Side-chain swaps in a minibinder against an Arsenophonus spore coat protein U domain

A phenylalanine projecting from a strand marked the modelled binding site on the target, a spore coat protein U domain-containing protein from Arsenophonus. All structures and effects on binding described here were computed, and none was tested by experiment.

The target sequence was: MIVEFLVIWRRWNFQLLTIAYLLTTGFSANATTCNLMNKLTKRPLLMEVTQPYSADNPMAGVLYKMVFSADGKYDYHILNNGKQYHGKYRYRLVEPNIGVINAQEEFEGQATHYTITLLCGNEHSGVYFYQQSKGIGGQRVNIGRYYIDK

The starting minibinder, 70 residues in three helices, was: RSLKREFLNLLMEAVEVFRAIEKSKDGKEKKRLEKRYNELNQEMLKVMKKFEDNGEVFDDDQVLEDVLAE

Co-folded model of the target and the binder:
């Protein structure tokens, strides 16, 4: 119990240091407050899979739009080819400016498990971290930019 | 665990490098940063492989300090 609290507290301290470091390296003092929405259900996310290219980022340059429903399901489509996918998700805020999406879907006939961590940059956009633990191509990581639509 | 710390340190640097790529005005500097970004991604994948070798794959209940939100 006490050891468990110490481990969580140390991890929390690293998270806080990371957040503070990222915030202090920002450009604009005008955007000092950046809060992610508590629920994803009212605003789609436009996700940009950005460069650079690598063998582990074959989707570089792809745009996709994710729509989240209140029943814990999501849909997304790849804008450049129109293919649609769906799955189940959970969303929570770790900090007012950091949100985590845990997702499960069947992608091309294979079970896919991944997380997307949203790092708020301003009211309408930021950076995301994609981490796939299971799916086509095995484990994958990538960083990109997201936009909050309308 | 030290693997989680290693992963977080790599992620922190990768985010910083990504942001520097976005700001880069010089093609030579941008190319250098892109090479570093790719190296960091490969290192993160190696750490994820070590997690898998030690027991379980990264799953929904551990990643990016998700447990800290609970």

That phenylalanine, target Phe129, lay against binder Phe7 and Leu11 of the first helix and Met44 of the second. Binder Phe18 and Tyr37 both met target Ile143, and binder Glu22 formed a salt bridge with target Arg145. Each variant was built on the best design so far and compared with it, and only improvements were carried forward.

The first swap, N38I, replaced a second-helix asparagine that grazed target Pro52. Predicted binding strength shrank sharply, and the binder could no longer be placed with confidence. So faint an original contact did not explain so large a loss.

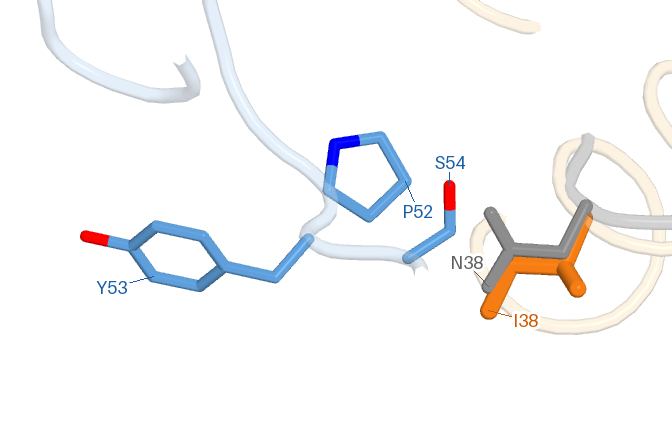
N38I is shown with the old side chain in gray, the new one in orange, and target Pro52, Tyr53 and Ser54 in blue. The close-ups each come from a single predicted structure, whose polar contacts are dashed; some don't hold up in repeat predictions, and the text doesn't count them.

E65I changed a third-helix glutamate that had no consistent contact with the target. Under this swap the modelled interface became stronger, and it was kept. The binder shifted, with Ile65 resting on target Arg92 and Val94, while binder Phe7 left target Gln131. Isoleucine plausibly offered a nonpolar partner to the valine and the arginine's hydrocarbon stem.

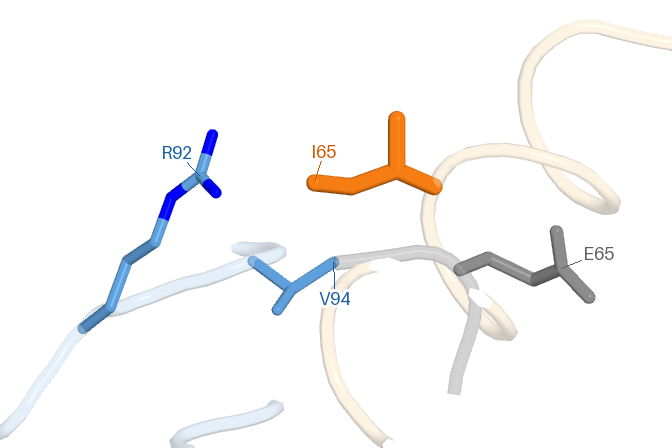
E65I is shown beside target Arg92 and Val94.

One helical turn away, D61E lengthened an aspartate that only just reached target Asn102. The swap probably improved binding, by the prediction, and was carried forward. Glu61 formed salt bridges with target Arg90 and Arg92, lay against Arg92 and Val100, and hydrogen-bonded to Asn102. The extra methylene apparently brought the same charge within reach of the arginines. Elsewhere, binder Leu8 gained contact with target Ile19.

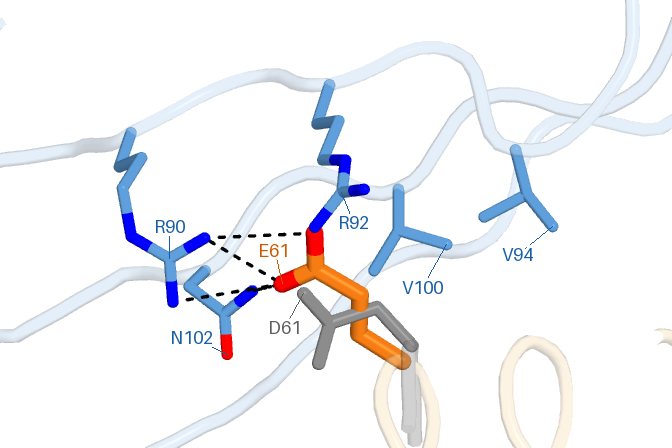
D61E is shown among target Arg90, Arg92, Val100 and Asn102.

V15E altered a first-helix valine in light contact with target Leu23, Leu119, Val127 and Ile143. For this variant, expected binding strength fell steeply, and no reliable placement emerged. The likely cost was burying a charge among hydrophobic side chains that could not compensate for its lost water.

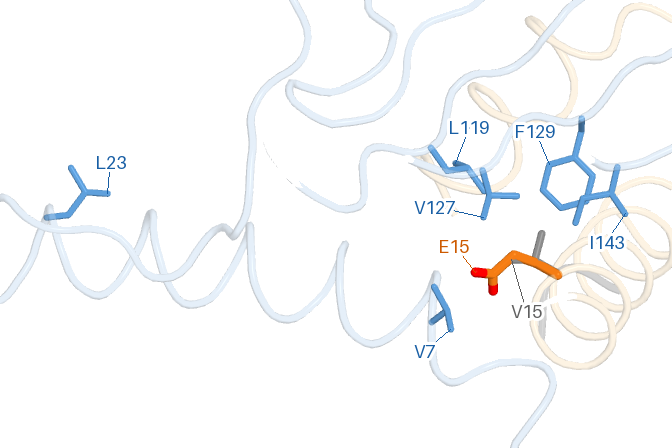
V15E is shown with target Leu23, Leu119, Val127 and Ile143.

F18Y added a hydroxyl to a first-helix ring that rested on target Val127, Ile143 and Gly144. The computed interface became weaker. Tyr18 kept those neighbours and also lay against target Thr50, but the binder moved, losing contacts with target Ile19 and Leu22 and the hydrogen bond to Asn102. Making room for the hydroxyl may have disturbed the fit elsewhere.

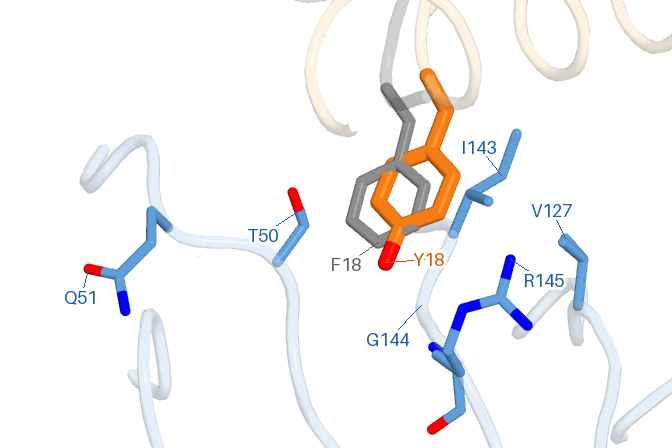
F18Y is shown against target Thr50, Val127, Ile143 and Gly144.

L8F enlarged the first-helix leucine that touched target Ile19. It was predicted to improve binding greatly and joined the best design so far. The contacts did not account for the gain, since Phe8 had no steady partner on the target and binder Met12 lost touch with target Leu22.

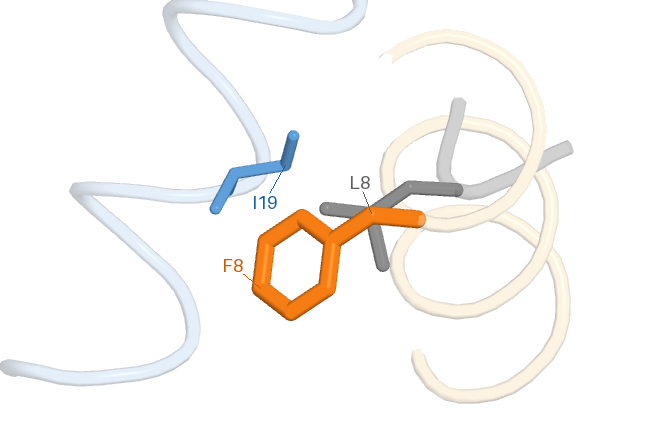
L8F is shown near target Ile19.

The next variant combined F7L, Y37F and Q42S. Binder Phe7 had lain on target Phe129. On the second helix, Tyr37 had rested against target Ile143 and hydrogen-bonded to its backbone and to Asn142, while Gln42 had hydrogen-bonded to target Asp56. Predicted binding strength dropped heavily, leaving no trustworthy arrangement of the complex. Removing the ring at position 7, the hydroxyl at 37 or the amide at 42 could each have contributed.

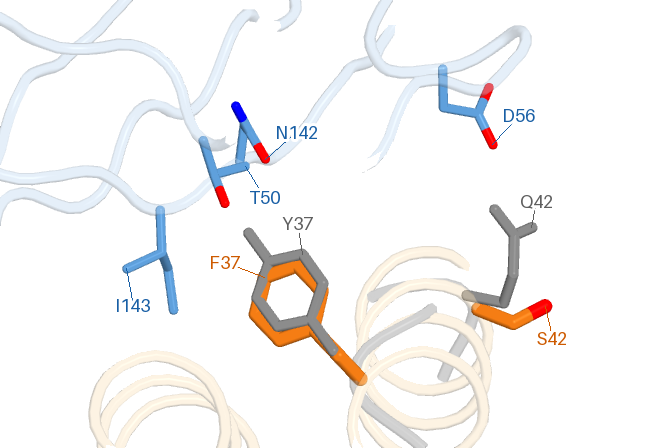
Y37F and Q42S are shown with target Thr50, Asp56, Asn142 and Ile143.

E13R reversed the charge of a first-helix residue without a regular target partner. The modelled interface became neither appreciably stronger nor weaker, and the swap was not retained. Arg13 was equally unengaged, which probably explained the indifference, although binder Glu22 now also nestled against target Arg145.

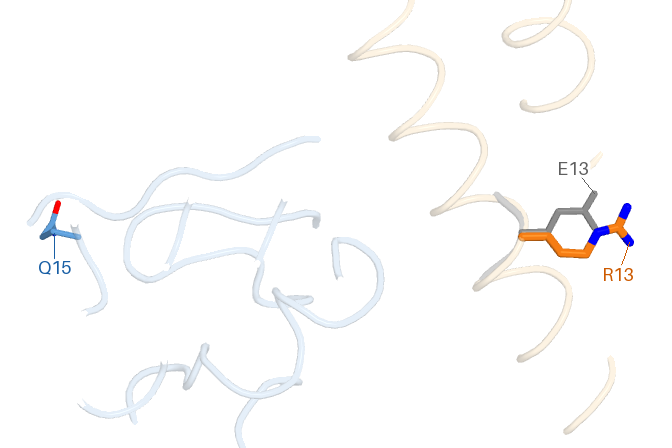
E13R is shown with target Gln15.

F7I, Y37T and Q42R together replaced the binder residues that met, respectively, target Phe129, Asn142 with Ile143, and Asp56. The combination was expected to impair binding severely. The binder shifted, and none of the new side chains held a steady contact. Isoleucine and threonine were perhaps too short to stand in for the rings, and arginine did not pair with Asp56 despite its opposite charge. No single swap could be assigned the loss.

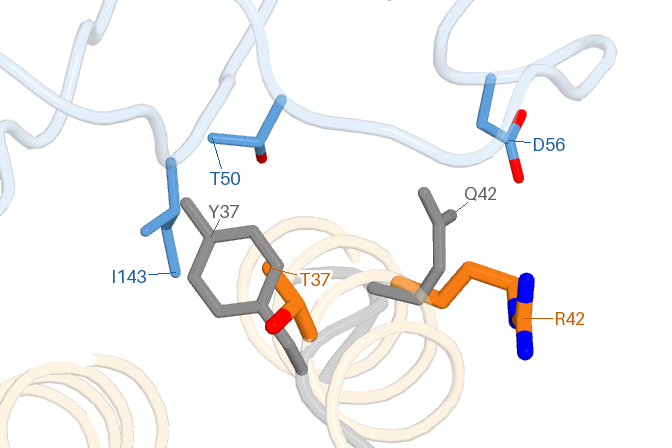
Y37T and Q42R are shown with target Thr50, Asp56 and Ile143.

Another variant joined L11M and R19I in the first helix with M48Q in the second. Leu11 had touched target Phe129, Arg19 had brushed target Val127, and Met48 had lain across target Gln131, Gln139 and Val141. Computed binding strength shrank. Met11 still met Phe129, Ile19 grazed target Arg145, and Gln48 exchanged the methionine's packing for a hydrogen bond to Gln131. That may have been a poor trade, though it was not examined alone.

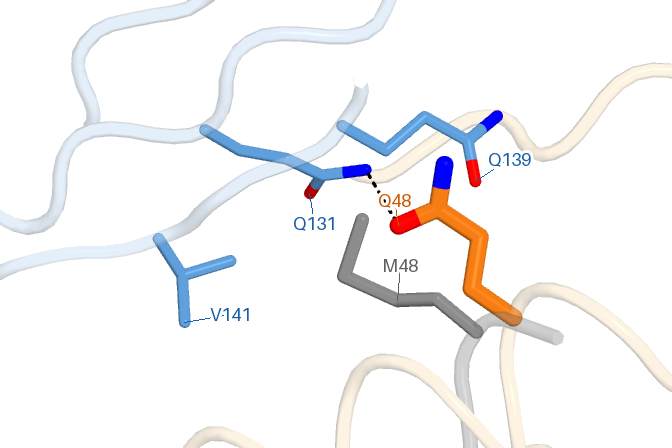
M48Q is shown beside target Gln131, Gln139 and Val141.

Y37V changed only the tyrosine that engaged target Asn142 and Ile143. Under this swap the predicted interface became much weaker. Val37 merely skimmed target Thr50, Gln51 and Ile143, and as the binder shifted, its Asn41 and Leu45 parted from target Val141 and Arg140, respectively. Valine has neither tyrosine's reach nor its hydroxyl, which together seemed to anchor the second helix.

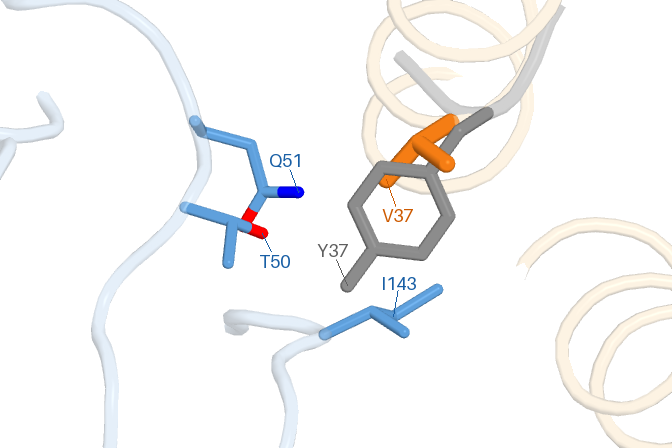
Y37V is shown with target Thr50, Gln51 and Ile143.

L11I exchanged the leucine on target Phe129 for its isomer. In the prediction, this impaired binding greatly. Ile11 still touched Phe129, but binder Met44 took over from Met48 against target Val141, and binder Glu52 lost a hydrogen bond to target Gln139. Isoleucine branches next to the backbone, which may have suited the helix and its packing less well, although these modest rearrangements hardly explained the size of the effect.

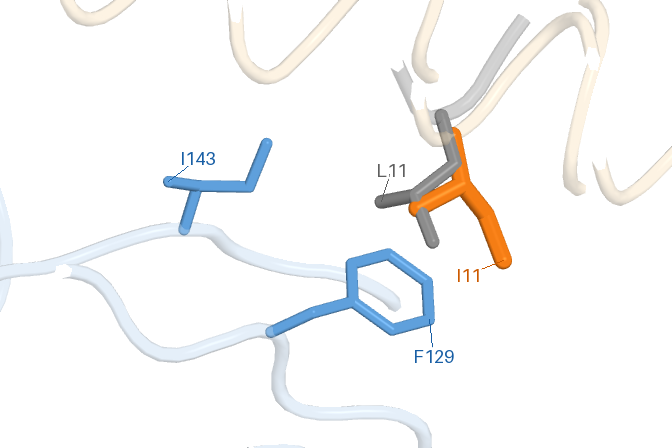
L11I is shown against target Phe129 and Ile143.

R1M, R19L and D60L made charged positions nonpolar. Arg1, at the binder's tip, had no stable target contact, Arg19 brushed target Val127, and Asp60 in the third helix touched and hydrogen-bonded to target Thr115. Expected binding strength grew, and all three swaps were kept. Met1 stayed free, Leu19 lightly met target Leu22, Val127 and Arg145, and Leu60 settled on target Phe129. Added hydrophobic cover for that ring was a plausible cause, but the swaps were not separated.

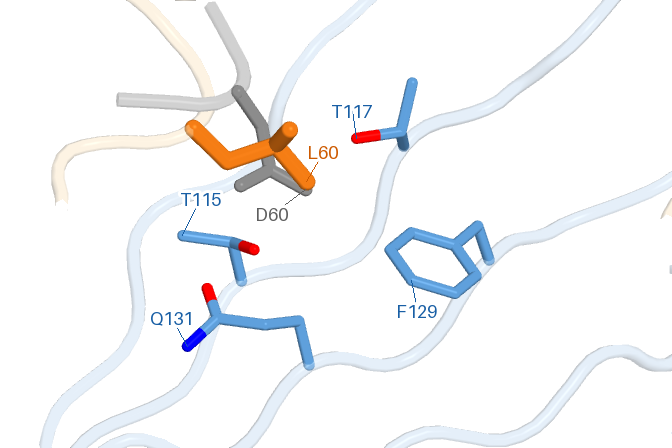
D60L is shown among target Thr115, Thr117, Phe129 and Gln131.

L11M was then made alone, again replacing the leucine on target Phe129. The modelled interface remained about as strong, so leucine stayed. In a shifted complex, Met11 touched both Phe129 and target Thr117. Its flexible, unbranched chain apparently fitted where isoleucine had not. This suggested that the earlier loss with L11M, R19I and M48Q owed more to the other swaps, although the background had since changed.

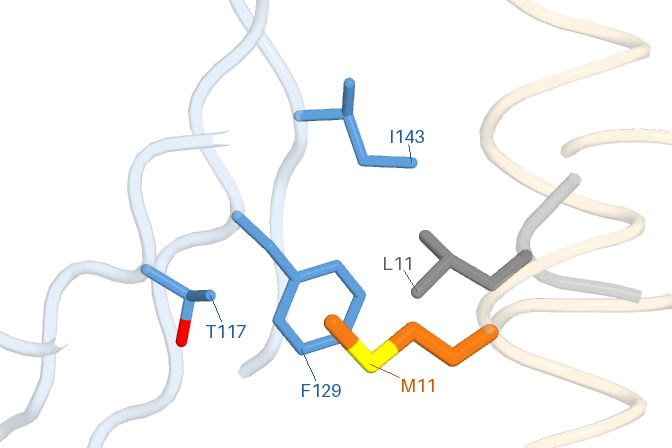
L11M is shown with target Thr117, Phe129 and Ile143.

F7M, E13W and L60Y altered binder Phe7 and Leu60, both on target Phe129, along with the unengaged Glu13. Together they were predicted to impair binding markedly. Tyr60 stayed on Phe129, Met7 lost it, and Trp13 grazed target Phe14, while hydrogen bonds to target Asn142 and Gln139 disappeared. Every variant lacking Phe7 had fared badly, hinting that its ring mattered, but each had carried other swaps.

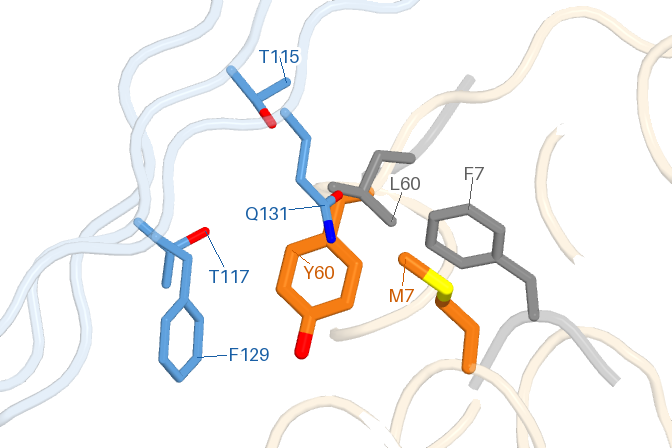
L60Y and F7M are shown with target Thr115, Thr117, Phe129 and Gln131.

L68H replaced a third-helix leucine lying against target Glu95. Computed binding strength persisted at about the same level, and the swap was not adopted. His68 kept the contact, and binder Leu64 gained one with target Val94. This position near the chain's end seemed to tolerate either side chain.

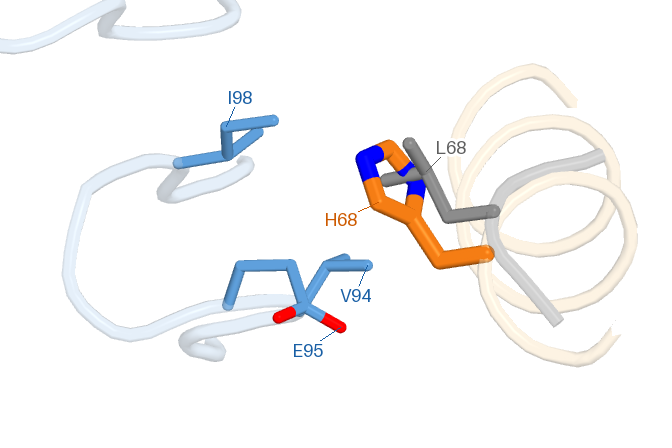
L68H is shown beside target Val94, Glu95 and Ile98.

The best design overall carried R1M, L8F, R19L, D60L, D61E and E65I. It had a confidently modelled interface and was predicted to bind far better than the starting design.

Its sequence was: MSLKREFFNLLMEAVEVFLAIEKSKDGKEKKRLEKRYNELNQEMLKVMKKFEDNGEVFDLEQVLIDVLAE

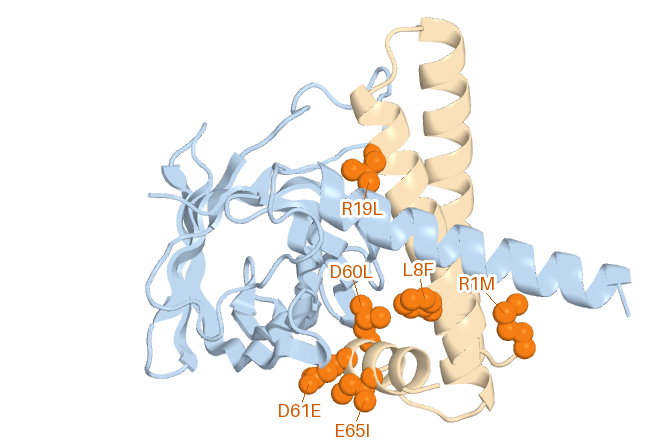
The whole final complex is shown with the target in pale blue, the binder in pale orange, and side chains that differ from the start as orange spheres.

Taken together, the predictions favored a binder that surrounded target Phe129 with hydrophobic side chains: Phe7, Met44, Leu60, and leucine or methionine at position 11. Around target Ile143 they preferred phenylalanine at binder position 18 and a hydrogen-bonding tyrosine at 37. On the third helix they favored glutamate at 61, long enough to reach target Arg90 and Arg92, and a nonpolar isoleucine at 65 against target Val94. Binder Leu45 and Met48 supplied packing around target Gln139, and binder Glu22 paired with target Arg145, though none of these was varied alone. Phenylalanine at binder position 8 was strongly favored for reasons the contacts left open, while positions 13 and 68 tolerated the single swaps tried. The predictions argued against a negative charge at 15, isoleucine at 11 or 38, an added hydroxyl at 18 and a short side chain at 37, and less certainly against giving up Phe7, Gln42 or Met48.